# Fitting a minibinder to molybdenum cofactor biosynthesis protein B

How does a small protein grip a surface where oily and charged side chains lie side by side? Covering nonpolar groups releases water, but a covered charge or polar group needs a new partner. That is the problem at this site on molybdenum cofactor biosynthesis protein B, from the Terrabacteria group, where a helix, loops and strands meet two helices of a 73-residue binder.

Target sequence: MHHHNPSISVRTAILTVSDTRTKENDTSGKEIYNLLTEQHHILHDYQIVKDELSLITSTIQDWCKNPLIQMIIITGGTGFTPRDVTYEAVSSLLDKEMQGFGELFRSLSYIEIGPKSMFSRAVAGSLDGKAIYALPGSTNAVKLAMNKLILPTCQHFVEELNRQ

Starting binder: QDDDDDDDDDDDLDKLRDLLFDILLALFDLARALERRYAKTGDDDIGEIIEVIYAIIDELNYANIYLNRRRRQ

The structures and binding effects described here all come from computer prediction, not experiment. Each mutant is built from and compared with the current lead, initially the starting binder. Substitutions always refer to the binder.

## R32Y/Y62F

On the binder's first helix, R32 forms a salt bridge with target D45, hydrogen-bonds to the Y46 backbone and lies against Q47. On the second, Y62 rests on target I42. What happens with tyrosine at 32 and phenylalanine at 62?

The mutant is predicted to bind far worse. Neither new ring keeps a steady contact. Tyrosine cannot replace arginine's charge, a plausible cost, though the lost hydroxyl at 62 may also matter.

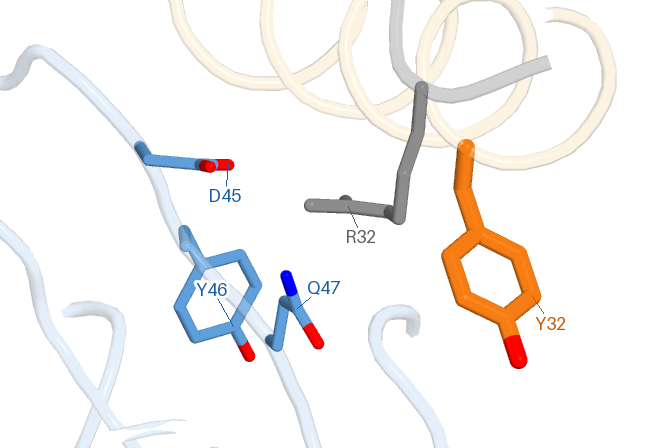
R32Y beside target D45, Y46 and Q47, with the old side chain gray, the new one orange and target residues blue. Dashes in these pictures mark polar contacts in a single prediction; a bond that most other predictions lack is treated as absent in the text.

## F21Q

Binder F21, on the first helix, nestles against target K30, Y33 and L43. How does a polar glutamine fare there?

It is expected to make a much weaker binder, and the model finds no reliable docking arrangement. There are no new contacts to interpret, but an amide is probably a poor substitute for a ring among these largely nonpolar surfaces.

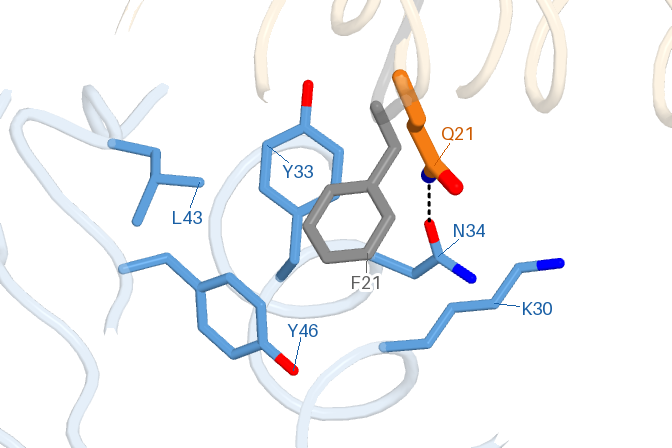
F21Q with target K30, Y33, N34, L43 and Y46.

## R32S/Y54E

Binder R32 engages target D45, Y46 and Q47, while Y54, on the second helix, leans on target H44. What do serine and glutamate do in their places?

The pair is computed to be unfavorable. S32 only grazes target Q47, and E54 only brushes target H44 and L68. Serine is too short and uncharged to keep the salt bridge, and glutamate offers no flat face to the histidine. Either loss could be responsible.

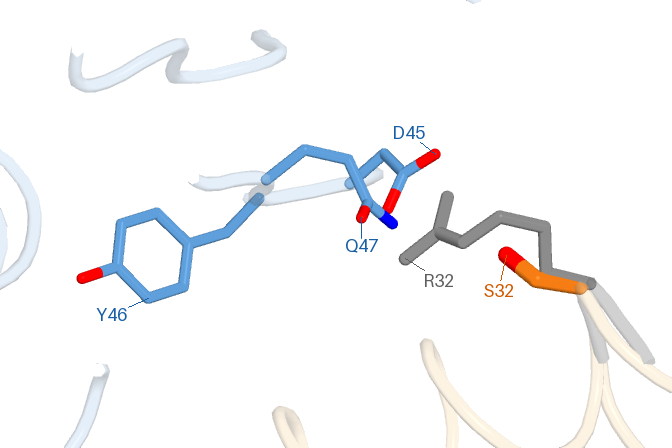
R32S with target D45, Y46 and Q47.

## R32Y/R69Y

Binder R32 pairs with target D45, and R69, late in the second helix, lies on target H40. What if both arginines become tyrosines?

This mutant is less likely to bind, by the model. Neither tyrosine finds a lasting partner, and binder N68 stops packing on target T37. The drop is smaller than with R32Y/Y62F, hinting that Y62F carried its own cost.

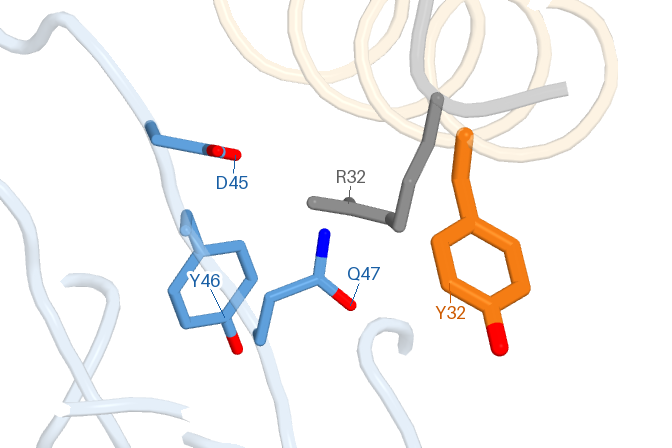
R32Y near target D45, Y46 and Q47.

## R32L/N68S

Binder N68, on the second helix, hydrogen-bonds to target T37 and touches E38. How does shortening it to serine work alongside leucine in place of the salt-bridging R32?

The prediction is worse binding. L32 scarcely reaches target Q47, and S68 scarcely reaches T37 and E38. Every mutant so far that removes R32 falls behind, suggesting that its charge and reach matter, although each carries a second substitution.

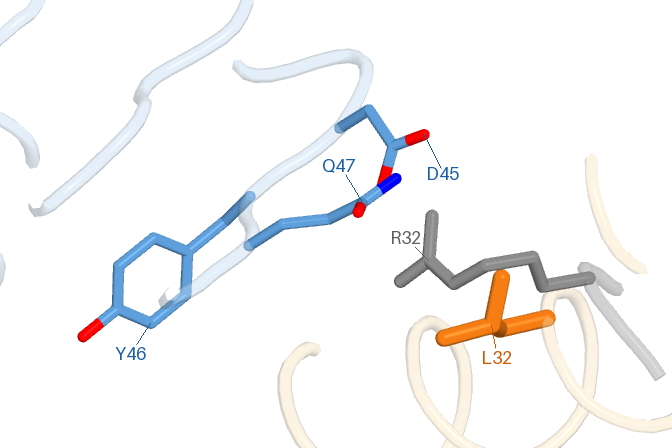
R32L with target D45, Y46 and Q47.

## L25F

Binder L25, on the first helix, sits against target K23 and Y46. What does an aromatic ring do here?

Predicted binding is about the same, so the current lead stays. F25 keeps both partners. Binder D22 takes over from D29 in pairing with target K23, binder F21 gains packing, and binder D18 loses its salt bridge to target K30. Gains and losses may simply cancel.

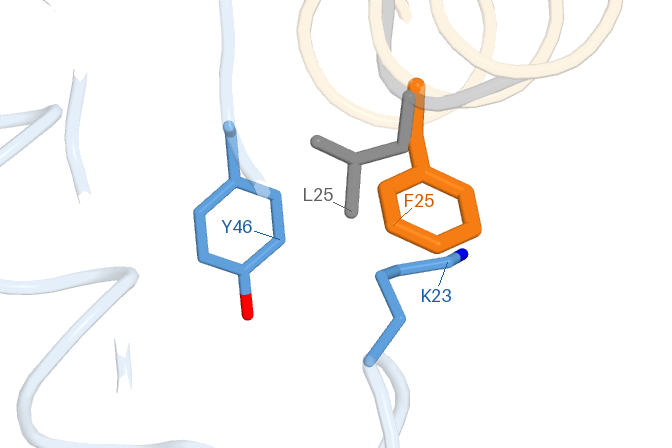
L25F with target K23 and Y46.

## F28R

Binder F28, also on the first helix, spreads across target L43, H44, D45 and Y46. With an aspartate in that stretch, how does arginine compare?

The substitution is computed to be highly unfavorable. R28 does form a salt bridge with target D45, but abandons the other partners, and binder R32 loses its hydrogen bond to the target Y46 backbone. An exposed charge pair apparently cannot repay the loss of broad ring packing.

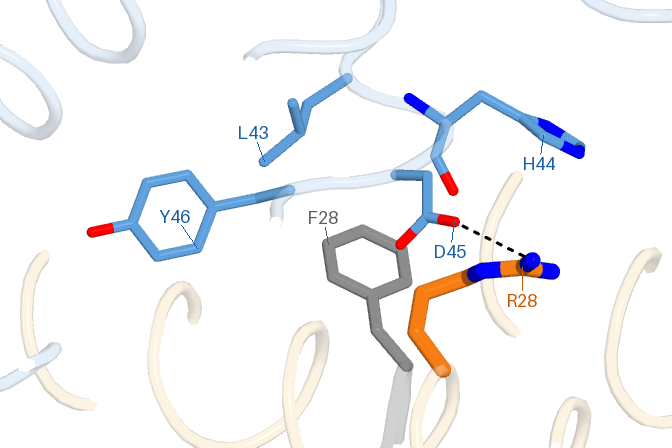
F28R with target L43, H44, D45 and Y46.

## F21I

The ring of binder F21 touches target K30, Y33 and L43. What about isoleucine, which is also nonpolar but smaller and branched?

The mutant is expected to be a weaker binder. I21 retains only target Y33, the binder shifts, and its R17 loses target N34 and the salt bridge to E38. Isoleucine does less harm than glutamine, which suggests that both oiliness and the ring's shape count.

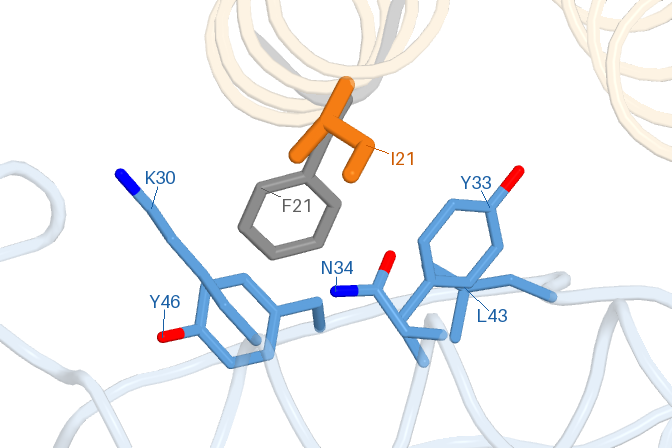
F21I with target K30, Y33, N34, L43 and Y46.

## I57V/N68Q

On the binder's second helix, I57 just brushes target L43, while N68 hydrogen-bonds to target T37 and packs on T37 and E38. What follows from shortening the first and lengthening the second?

The mutant is predicted to bind better and becomes the current lead, carrying both substitutions forward. V57 still only brushes target L43, and Q68 has no steady contact. The contacts do not explain the gain, and neither substitution can be credited alone.

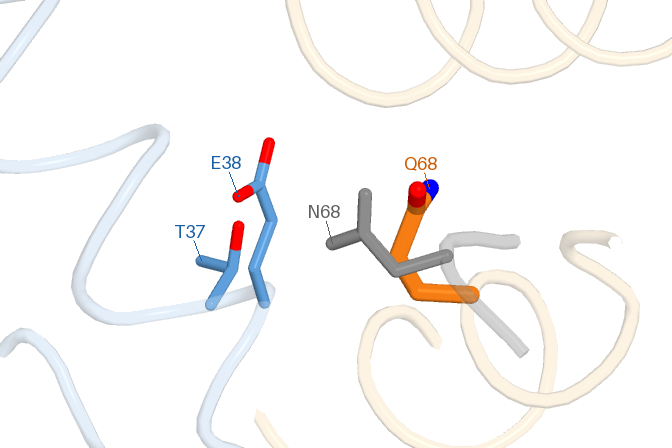
N68Q with target T37 and E38.

## I65Y

Binder I65, on the second helix, rests on target H40. How does a larger tyrosine, able to hydrogen-bond, suit this loop?

By the model, it makes binding less likely. Y65 hydrogen-bonds to target H40 and reaches E38, and binder N64 and Q68 gain hydrogen bonds too. However, binder Y62 lets go of target I42. Perhaps that packing is worth more than the new bonds, which must compete with water.

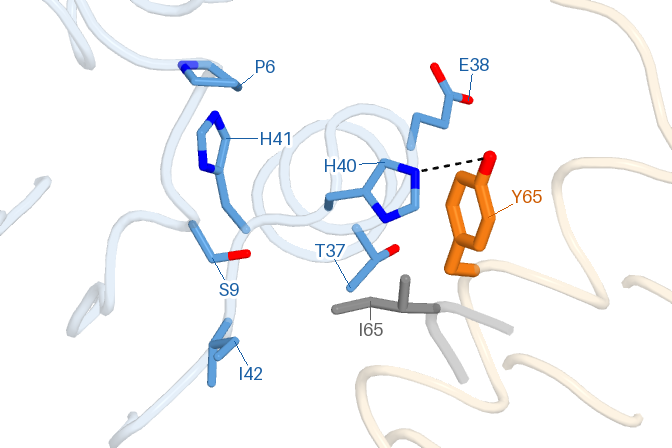
I65Y with target P6, S9, T37, E38, H40, H41 and I42.

## L25I/F28I

Binder L25 meets target K23 and Y46, and F28 covers target L43 through Y46. What happens when both become isoleucine?

A weaker binder is expected. I25 keeps its partners, but I28 touches only target D45. Binder L24 picks up target L43 as F21 loses it. Reduced coverage at 28 is the likelier cause, though the two substitutions are not separated.

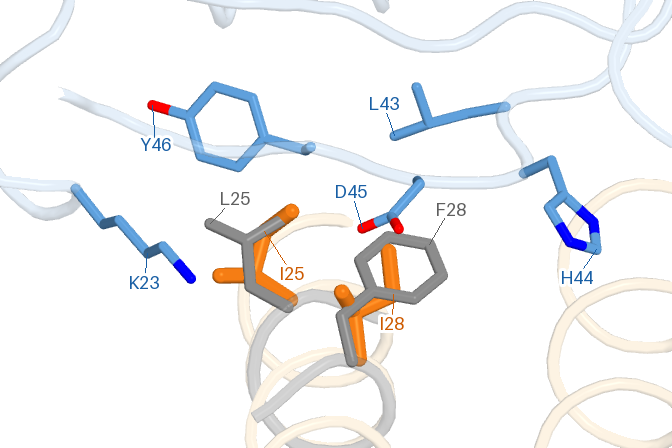
L25I and F28I with target K23, L43, H44, D45 and Y46.

## Y62I

In the current lead, binder Y62 packs against target H4, P6 and I42. How does isoleucine serve in its place?

It is predicted to bind worse, and I62 makes no lasting contact. Phenylalanine also lost touch here, in its double mutant, so tyrosine's full length or its hydroxyl may be needed.

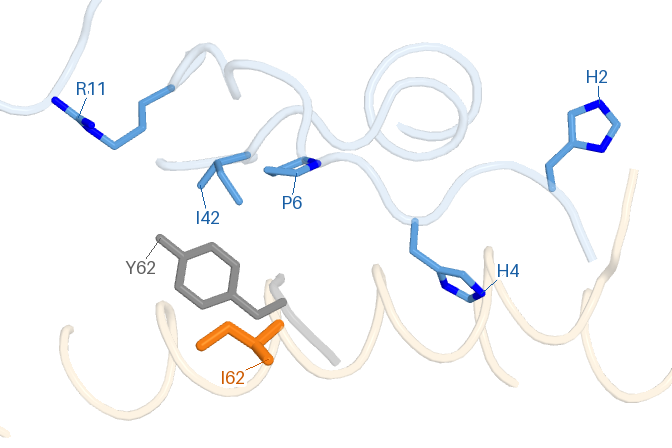
Y62I with target H2, H4, P6, R11 and I42.

## D18T/R69K

Binder D18, on the first helix, forms a salt bridge with target K30, while R69 now only grazes target H40. What do threonine and lysine bring?

Together they are computed to be unfavorable. T18 still touches and hydrogen-bonds to target K30, and K69 packs on H40, but binder R17 loses its packing on target N34. Trading a charge pair for a neutral hydrogen bond may be the cost, though R69K could contribute.

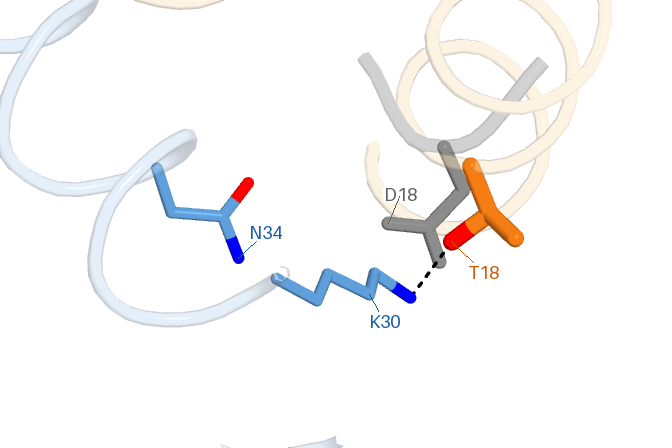
D18T with target K30 and N34.

## A55L

Binder A55, on the second helix, has no steady contact with the target. What does a bulkier leucine do there?

Expected binding is essentially unchanged, and the substitution is not kept. L55 has no steady target contact either, so its extra nonpolar surface presumably adds nothing to the interface.

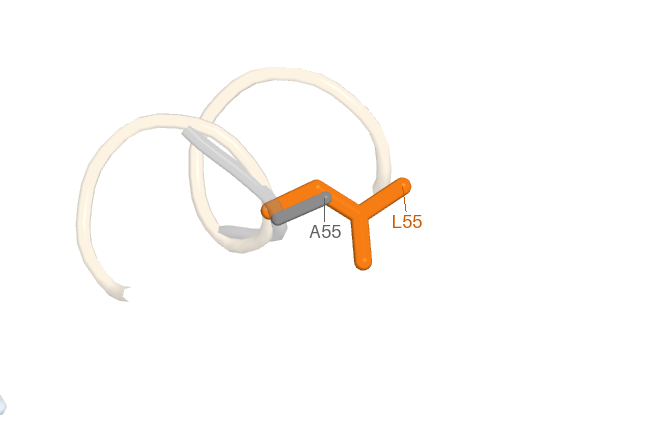
A55L, with no target residue near enough to be drawn.

## L20I

Binder L20, on the first helix, only skims target Y33. What comes of swapping it for its isomer, isoleucine?

The mutant is expected to be a stronger binder and becomes the current lead. I20 itself still only skims the tyrosine, but the backbone at binder R17 and F21 now hydrogen-bonds to target Y33. Binder R17 also packs on target T37, while L24 leaves Y33. The benefit seems indirect, perhaps a better seating of the helix.

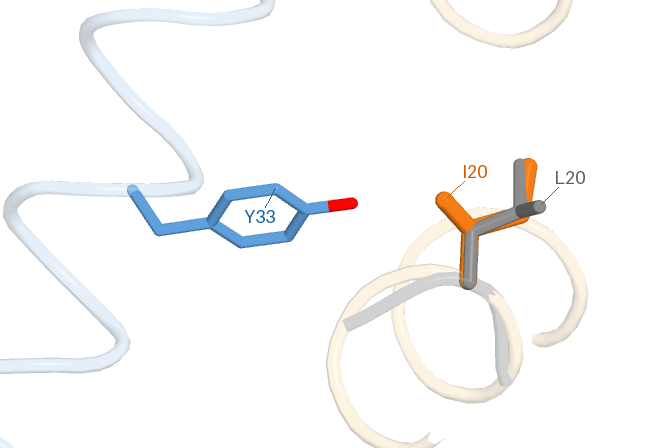
L20I beside target Y33.

## D18G/F21I

Binder D18 pairs with target K30, and F21 packs on target K30, Y33 and L43, with a backbone hydrogen bond to Y33. How do glycine and isoleucine fare in this setting?

Predicted binding worsens. G18 has no steady contact, I21 misses target L43, and the backbone bonds from binder positions 17 and 21 to target Y33 disappear. F21I was already unfavorable alone; glycine may add to the harm by removing the charge and loosening the helix.

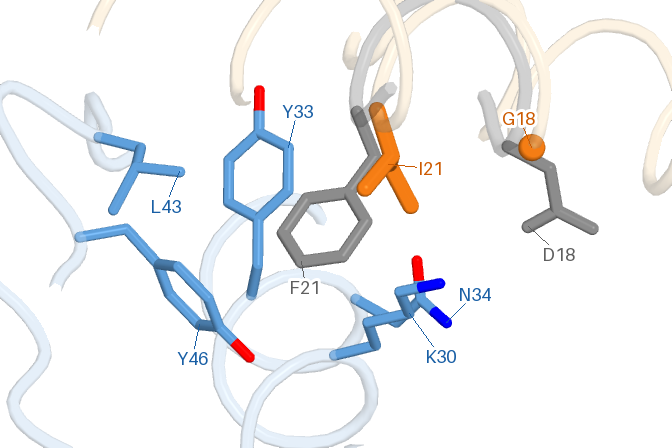
D18G and F21I with target K30, Y33, N34, L43 and Y46.

## F28M/E35F

Binder F28 lies across target L43 through Y46, whereas E35, further along the first helix, has no steady target partner. What happens with methionine at 28 and phenylalanine at 35?

The model finds this mutant far less likely to bind. M28 keeps target L43, H44 and D45 but loses Y46, and F35 finds no partner. Binder R17 also loses its hold on target Y33 and its packing on N34. A flexible chain probably cannot match the flat ring at 28, although E35F may share the blame.

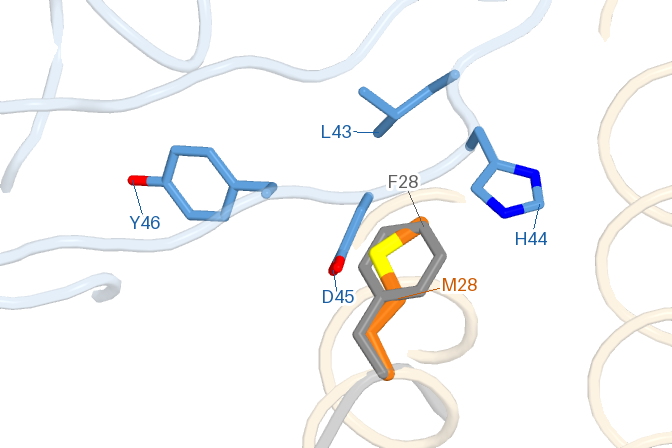
F28M with target L43, H44, D45 and Y46.

## What this target wants

The best design carries L20I, I57V and N68Q. It is predicted to bind far better than the start, with a confidently modelled interface in which binder Q68 now rests on target T37.

Final binder: QDDDDDDDDDDDLDKLRDLIFDILLALFDLARALERRYAKTGDDDIGEIIEVIYAIVDELNYANIYLQRRRRQ

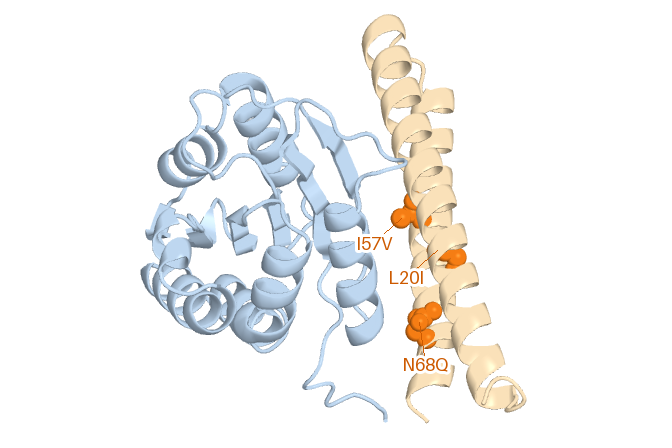
The final complex, with the target pale blue, the binder pale orange and side chains that differ from the start as orange spheres.

The predictions favor phenylalanine at binder positions 21 and 28, the first against target K30, Y33 and L43, the second across L43 through Y46. Between them, position 25 accepts leucine or phenylalanine. On the second helix, they favor tyrosine at 62 against target I42 and isoleucine over tyrosine at 65 beside target H40.

Around this packing, the models support complementary charges: binder R32 with target D45, and binder D18 with target K30, though both were changed only in double mutants. The final model also pairs binder R17, D29 and D58 with target E38, K23 and R11 respectively, positions that were never varied.

The predicted gains come from conservative changes at the margins: isoleucine at 20, and valine at 57 together with glutamine at 68. The predictions argue against smaller or polar replacements for the two phenylalanines, against trading packing for extra salt bridges or hydrogen bonds, and against expecting help from bulk that does not reach the target.